Side-chain replacements in a nanobody modelled against an Acidobacteriota protein

The target was a PH domain-containing protein from unclassified Acidobacteriota, possibly represented here by a single domain.

Target sequence: MIQNDLELKCTQERIAWLESLVAQFRVSVPPENFPAMAEGYLAEIEKMHDEVMEYLKNPANQPLPAEAA

Starting nanobody (VHH, 124 residues): QVQLVESGGGLVQAGGSLRLSCAASERISHIFAMGWFRQAPGKEREFVAAIRILRGRTDYADSVKGRFTISRDNNKNTISLQMNSLKPEDTAVYYCAAAILSGSYDSESEYDHWGQGTQVTVSS

This is the structural model for those sequences.
Amino acid sequence: MIQNDLELKCTQERIAWLESLVAQFRVSVPPENFPAMAEGYLAEIEKMHDEVMEYLKNPANQPLPAEAA
Amino acid sequence: QVQLVESGGGLVQAGGSLRLSCAASERISHIFAMGWFRQAPGKEREFVAAIRILRGRTDYADSVKGRFTISRDNNKNTISLQMNSLKPEDTAVYYCAAAILSGSYDSESEYDHWGQGTQVTVSS
């Protein structure tokens, strides 16, 4: 689960990057191969998006992260 | 496609130290986990160490615990493996690997991208 704003930012960036990969697969991979190729990526995106939503539902009262770096 | 390039291998006497580095062509914050595997002549490739990039969680093979340290470097596009108290049985080609998606950290089948390897030789 996301525990601080630094993890949120990193997770959002990773979501965007994985989405860009799937978008490429949508146009470059033969339709019969696309479901198997994309399955893991889409599942990962959904999992991370759920984590982002759960984090965003909570007020900003968490300590700032010291572990980045 | 993520490109990985290892460096820092070489020849060292038993008890010595080496530091391996692995540079990624992609921002490592996009990668779920990176790690090191090694293969000695006539043996199967085996897990050495991994780091889960987001939170920095590290995992090690029992044979290297306490002697090896995996870390993320300041530029965030590299990982490093500090190898201390080296033994002749640590002699192997060391491979950097990356897993784009979450999964098991110690199974080589979970890693999608691999470097070319760097030779580490520990003389007695």

The target site comprised the N-terminal loop (Met1 to Gln3), a helical stretch including Glu7, Cys10, Glu13, Arg14, Trp17 and Leu18, and the helical residues Gly40, Tyr41 and Glu44. Numbering is sequential along each chain and follows no antibody scheme. All structures and outcomes were computed predictions; nothing was measured experimentally. Each candidate was made from the running best and compared with it.

1. H30S replaced the binder's CDR1 histidine, which lay against target Trp17 and formed a backbone hydrogen bond with Arg14. The candidate ranked far lower. It could not be placed reliably on the target, possibly because serine is too small to cover the tryptophan ring.

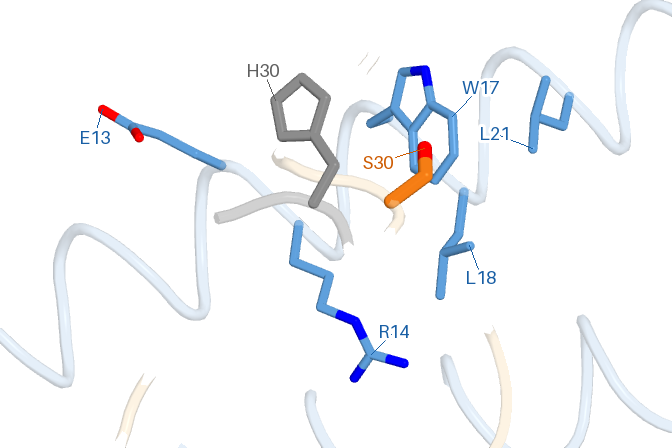
H30S overlaid on the earlier pose near target Glu13, Arg14 and Trp17, with the old side chain gray, the new one orange and target residues blue. Throughout, dashed lines are the polar contacts of just the one model drawn; the text follows the consensus of the predictions, so the two can differ.

2. L101Y changed the CDR3 leucine nestled among target Leu18, Gly40, Tyr41 and Glu44. This was predicted to be very harmful. No dependable binding arrangement emerged, suggesting that the hollow could not accommodate a long, rigid phenol.

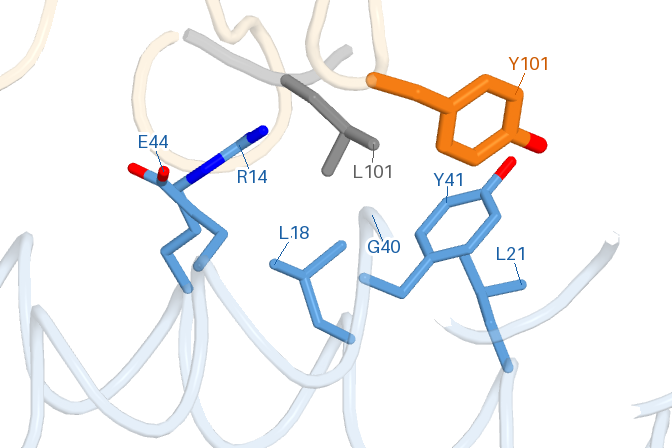
L101Y with target Leu18, Gly40, Tyr41 and Glu44.

3. S102K altered the CDR3 serine that held target Glu44 through backbone and side-chain hydrogen bonds. The result was a poorer predicted binder, and its position was uncertain. Lysine complements glutamate in charge, but probably could not reproduce the short hydroxyl's bonding geometry.

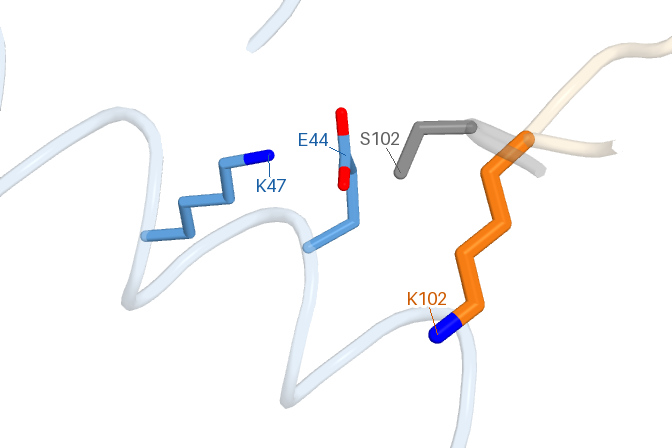
S102K with target Glu44 and Lys47.

4. H30V returned to the binder histidine beside target Arg14 and Trp17. The modelled interaction became much weaker, with no trustworthy pose. Together with the serine result, this suggested that a flat ring mattered more than hydrophobicity alone.

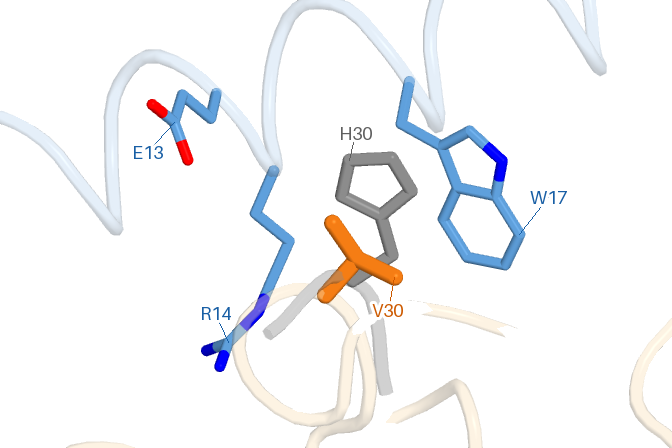
H30V with target Glu13, Arg14 and Trp17.

5. S29Y+H30Y+R55K combined replacements in CDR1 and CDR2. Binder Ser29 had only grazed target Glu13 and Arg14, His30 had engaged Arg14 and Trp17, and Arg55 had contacted Met1 and Glu7. The candidate ranked higher and became the running best. Tyr29 rested on target Cys10, while Tyr30 kept the histidine's contacts and added Glu13. Lys55 retained a hydrogen bond to the Met1 backbone and a salt bridge with Glu7, though it no longer packed against Met1. Binder Glu26 lost its hydrogen bond to Trp17. Broader coverage of the helix may have helped, but no single replacement could be credited.

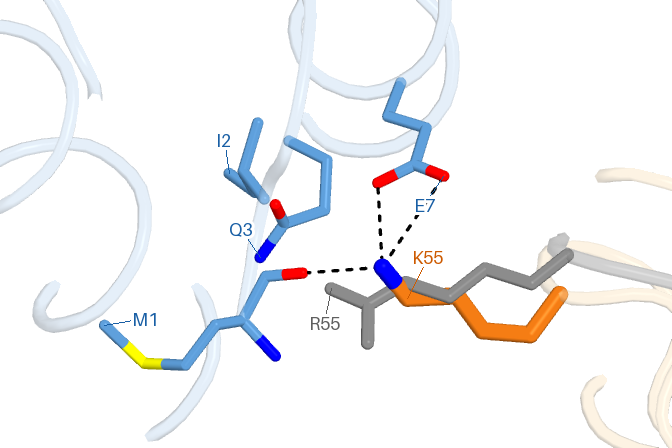
R55K with target Met1, Ile2, Gln3 and Glu7.

6. I100M replaced the CDR3 isoleucine that touched target Trp17 and made a backbone hydrogen bond with Arg14. A far poorer predicted binder resulted, lacking a reliable placement. Methionine is also hydrophobic, so isoleucine's branched, less flexible shape may have been what counted.

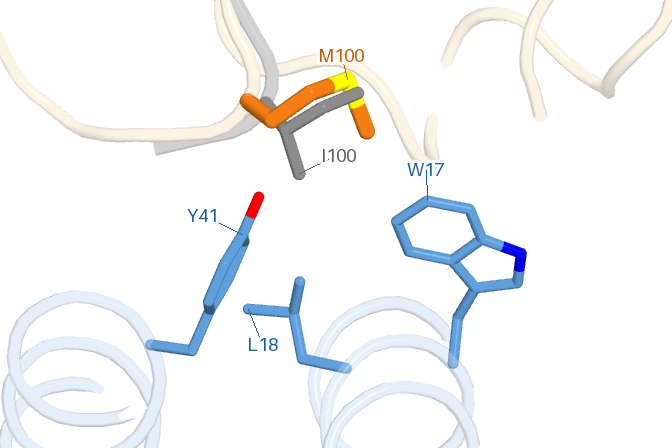
I100M with target Trp17, Leu18 and Tyr41.

7. Y30G+L101K+S102D changed the binder's tyrosine on target Glu13, Arg14 and Trp17, its leucine beside Leu18 and Tyr41, and its serine bonded to Glu44. The candidate ranked much lower and had no credible pose. Removing a ring, burying a charge and setting aspartate against glutamate were all plausible, but inseparable, causes.

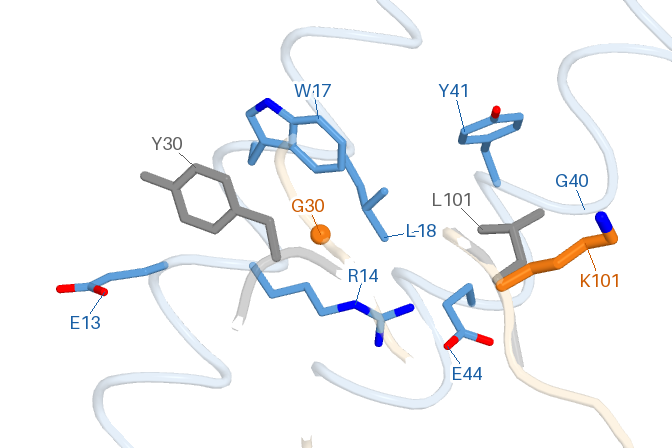
Y30G+L101K overlaid on the earlier pose, with target Arg14, Trp17, Leu18, Tyr41 and Glu44.

8. Y30H restored histidine where binder Tyr30 had met target Glu13, Arg14 and Trp17. The reversal was predicted to be harmless, without benefit, and Tyr30 stayed. His30 kept the Arg14 and Trp17 contacts but not Glu13, and binder Glu26 regained its bond to Trp17. Either ring appeared adequate, implying that the gain in candidate 5 owed more to S29Y, R55K or both.

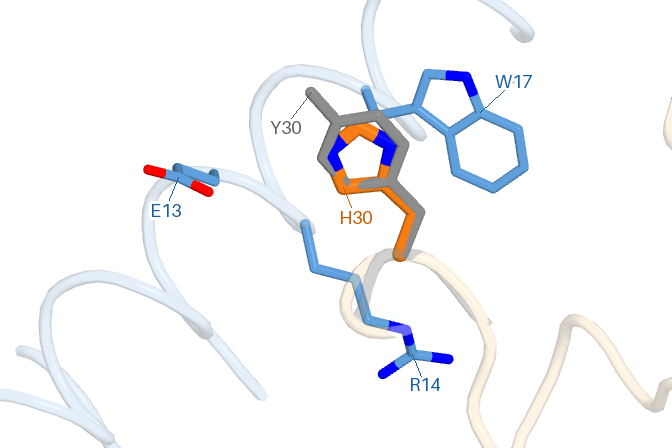
Y30H with target Glu13, Arg14 and Trp17.

9. I31F replaced a CDR1 isoleucine that only brushed target Arg14. The modelled interaction grew stronger, and the replacement was carried forward. Phe31 lay against target Trp17, and binder Tyr29 gained packing and a hydrogen bond with Glu13, although binder Leu54 left Cys10. The added ring probably enclosed the tryptophan more fully and may have settled the loop.

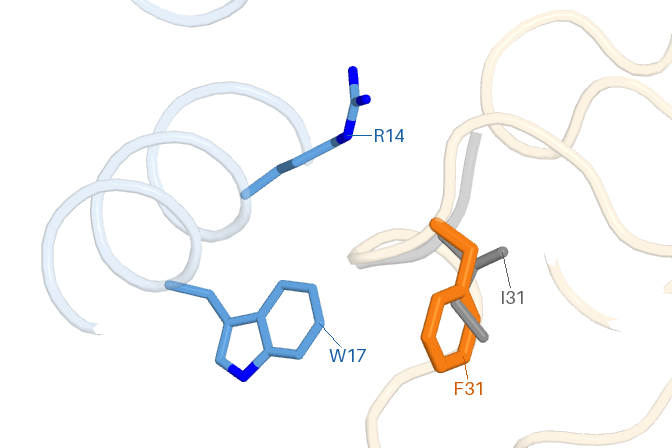
I31F with target Arg14 and Trp17.

10. Y29I+K55F+R57I altered binder Tyr29 (on target Cys10 and Glu13), Lys55 (bonded to Met1 and Glu7) and Arg57 (without stable contact). Together they were predicted to be very harmful. Ile29 and Phe55 still touched their predecessors' partners but lost the hydrogen bonds and salt bridge, and Ile57 remained unengaged. Binder Tyr30, Phe31 and Leu54 came away from Glu13, Trp17 and Glu7, respectively, with Leu54 returning to Cys10. Nonpolar contact apparently did not compensate for the polar bonds.

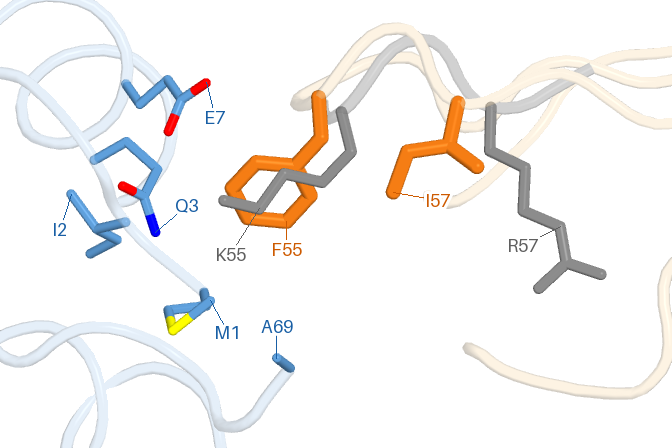
K55F+R57I with target Met1, Ile2, Gln3 and Glu7.

11. A99Q changed a CDR3 alanine that had no persistent target contact. This gave a better predicted binder and a new running best. Gln99 made no lasting contact either, but binder Leu101 gained packing against target Leu18, a contact also seen in earlier designs. An indirect effect on loop shape was possible, though the contacts did not establish it.

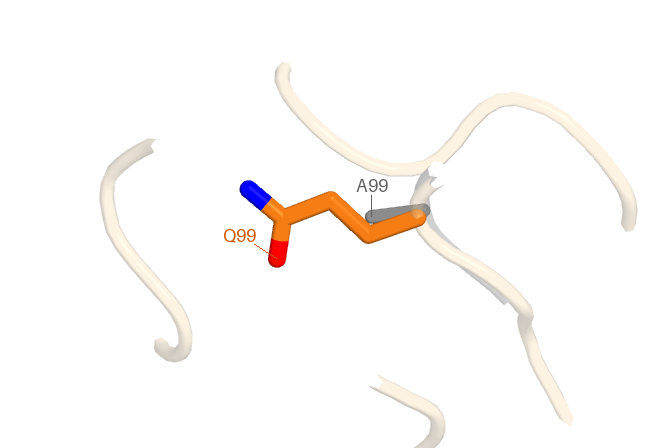
A99Q, with no target residue near enough to be drawn.

12. F31Y added a hydroxyl to the binder ring lying on target Trp17. The candidate ranked lower. Tyr31 still met Trp17, but the binder's framework Val2 lost its contact with that residue, and Tyr29 let go of Glu13. Accommodating the hydroxyl may have displaced neighbouring side chains.

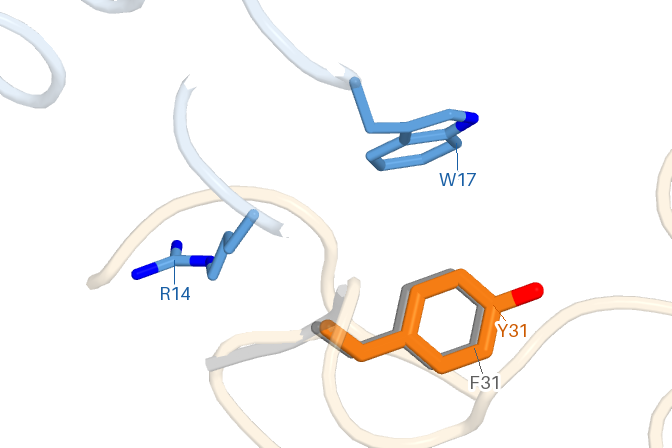
F31Y with target Arg14 and Trp17.

13. Y30F+F31R+L101F changed both binder rings on target Trp17 and the leucine beside Leu18 and Tyr41. The modelled interaction weakened greatly, and the binder's placement became unreliable. Crowding at position 101 would fit the L101Y result, but Arg31 also brought a positive charge near target Arg14, so the cause remained unresolved.

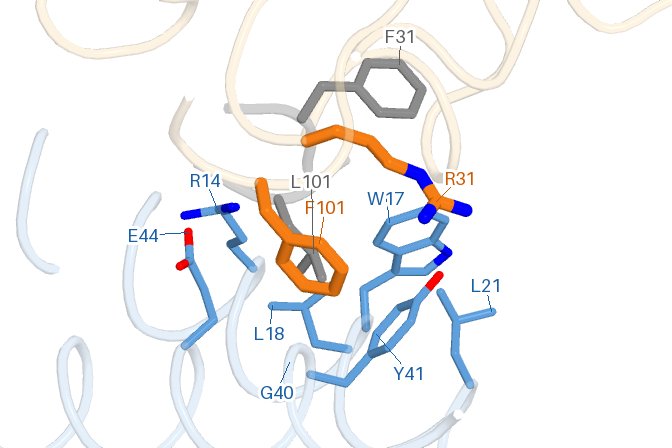
L101F+F31R overlaid on the earlier pose, with target Arg14, Trp17, Leu18 and Tyr41.

14. E26P+Y30F+F32Y fell within CDR1. Binder Glu26 had skimmed target Trp17, Tyr30 had engaged Glu13, Arg14 and Trp17, and Phe32 had lightly touched Arg14 and Glu44. The combination was a poorer predicted binder. Each new residue kept its predecessor's contacts, yet binder Tyr29 lost its packing and hydrogen bond with Glu13. A small loop shift was plausible, but could not be assigned to one replacement.

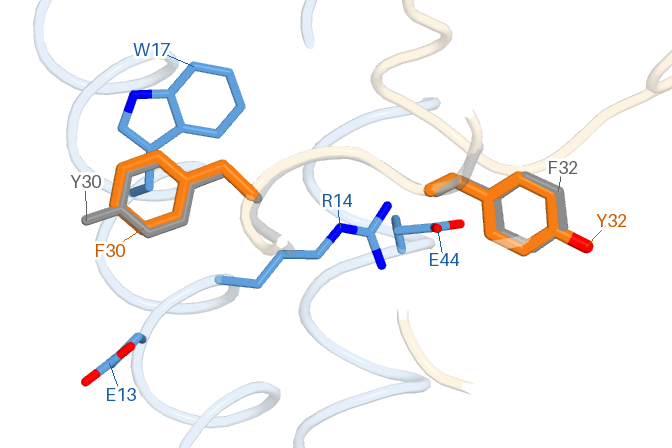
Y30F+F32Y with target Glu13, Arg14, Trp17 and Glu44.

15. I53L exchanged a CDR2 residue lacking stable target contact for its isomer. The ranking was essentially unchanged, and the replacement was not kept. Leu53 likewise stayed clear of the target, consistent with a conservative change outside the interface.

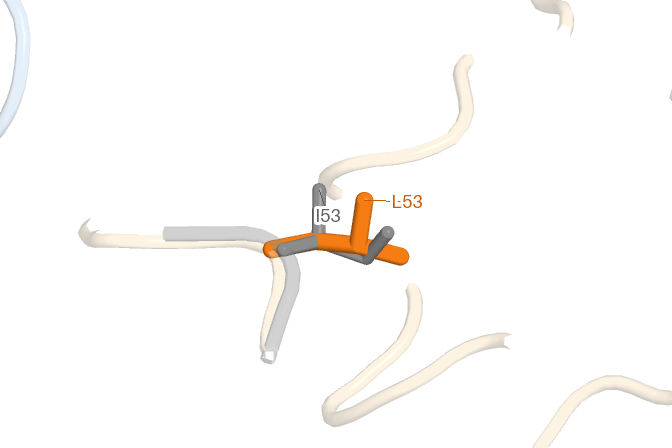
I53L, with no target residue near enough to be drawn.

16. S109E introduced an acid at a CDR3 position that did not steadily touch the target. It was predicted to be harmless but no improvement, so Ser109 remained. Glu109 found no partner, presumably being too distant for its charge to matter.

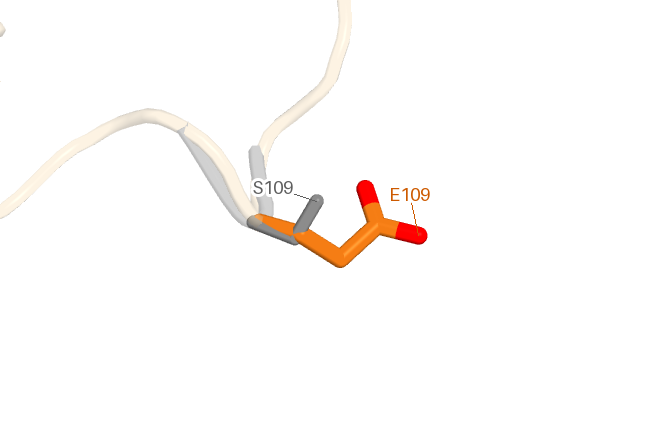
S109E, with no target residue near enough to be drawn.

17. Y30R replaced the binder tyrosine on target Glu13, Arg14 and Trp17. The candidate ranked far lower. Arg30 kept the Arg14 backbone bond and the Trp17 contact, while binder Arg27 reached Glu13 and Lys55 formed a salt bridge with target Glu67. However, binder Tyr29 and Arg30 no longer engaged Glu13, and Val2 left Trp17. A flexible cation beside target Arg14 was probably a poor substitute for a ring.

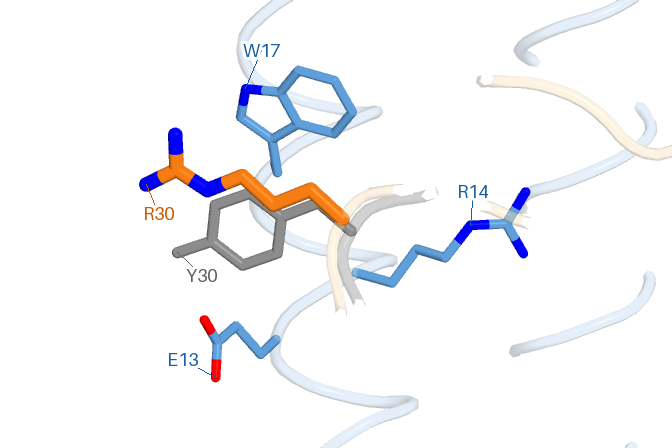
Y30R with target Glu13, Arg14 and Trp17.

18. L54K+K55D+S102Y altered binder Leu54 (against target Glu7), Lys55 (bonded to Met1 and Glu7) and Ser102 (bonded to Glu44). The modelled interaction was much weaker. Lys54 merely grazed target Met1 and Glu51, Asp55 and Tyr102 held no stable contacts, and binder Val2 and Leu101 left Trp17 and Leu18, respectively. Repulsion between Asp55 and Glu7 and loss of the Glu44 bonds may both have contributed.

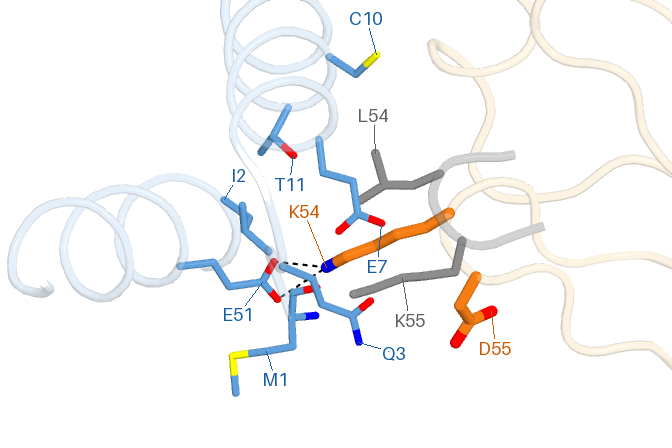
K55D+L54K with target Met1, Glu7, Cys10 and Glu51.

The overall best was candidate 11, carrying S29Y+H30Y+I31F+R55K+A99Q. It ranked far higher than the starting nanobody, and its interface was predicted with confidence.

Final sequence: QVQLVESGGGLVQAGGSLRLSCAASERIYYFFAMGWFRQAPGKEREFVAAIRILKGRTDYADSVKGRFTISRDNNKNTISLQMNSLKPEDTAVYYCAAQILSGSYDSESEYDHWGQGTQVTVSS

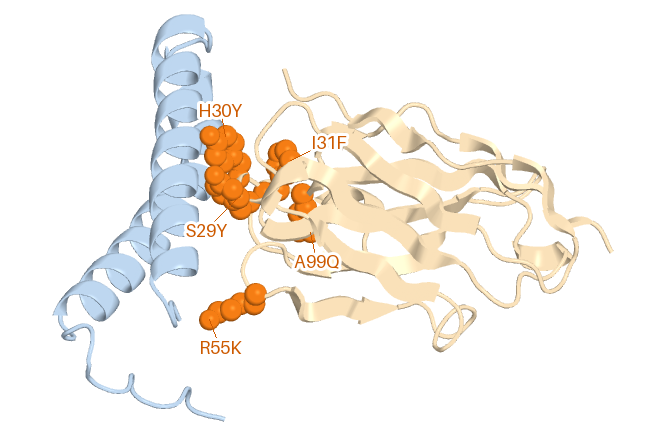
The final complex, with the target pale blue, the binder pale orange and side chains differing from the start as orange spheres.

The predictions favored surrounding target Trp17 with an aromatic residue at binder position 30 (tyrosine or histidine), phenylalanine at 31 and branched isoleucine at 100, supported by Val2. Positions 30 and 100 also made backbone hydrogen bonds with target Arg14. Binder Leu101 suited the hollow at target Leu18 and Tyr41, and the small hydroxyl of Ser102 suited Glu44. Tyrosine at binder position 29, bonded to target Glu13, and a basic residue at 55, paired with Glu7 and the Met1 backbone beside binder Leu54, also appeared favorable, although these positions were varied only in combinations. Glutamine at 99 was predicted to help without direct contact.

The predictions disfavored small or positively charged side chains at binder position 30, tyrosine at 31, methionine at 100, a bulky ring at 101 and lysine at 102. They also argued, less directly, against giving up the polar bonds to target Glu7, Glu13 and Glu44.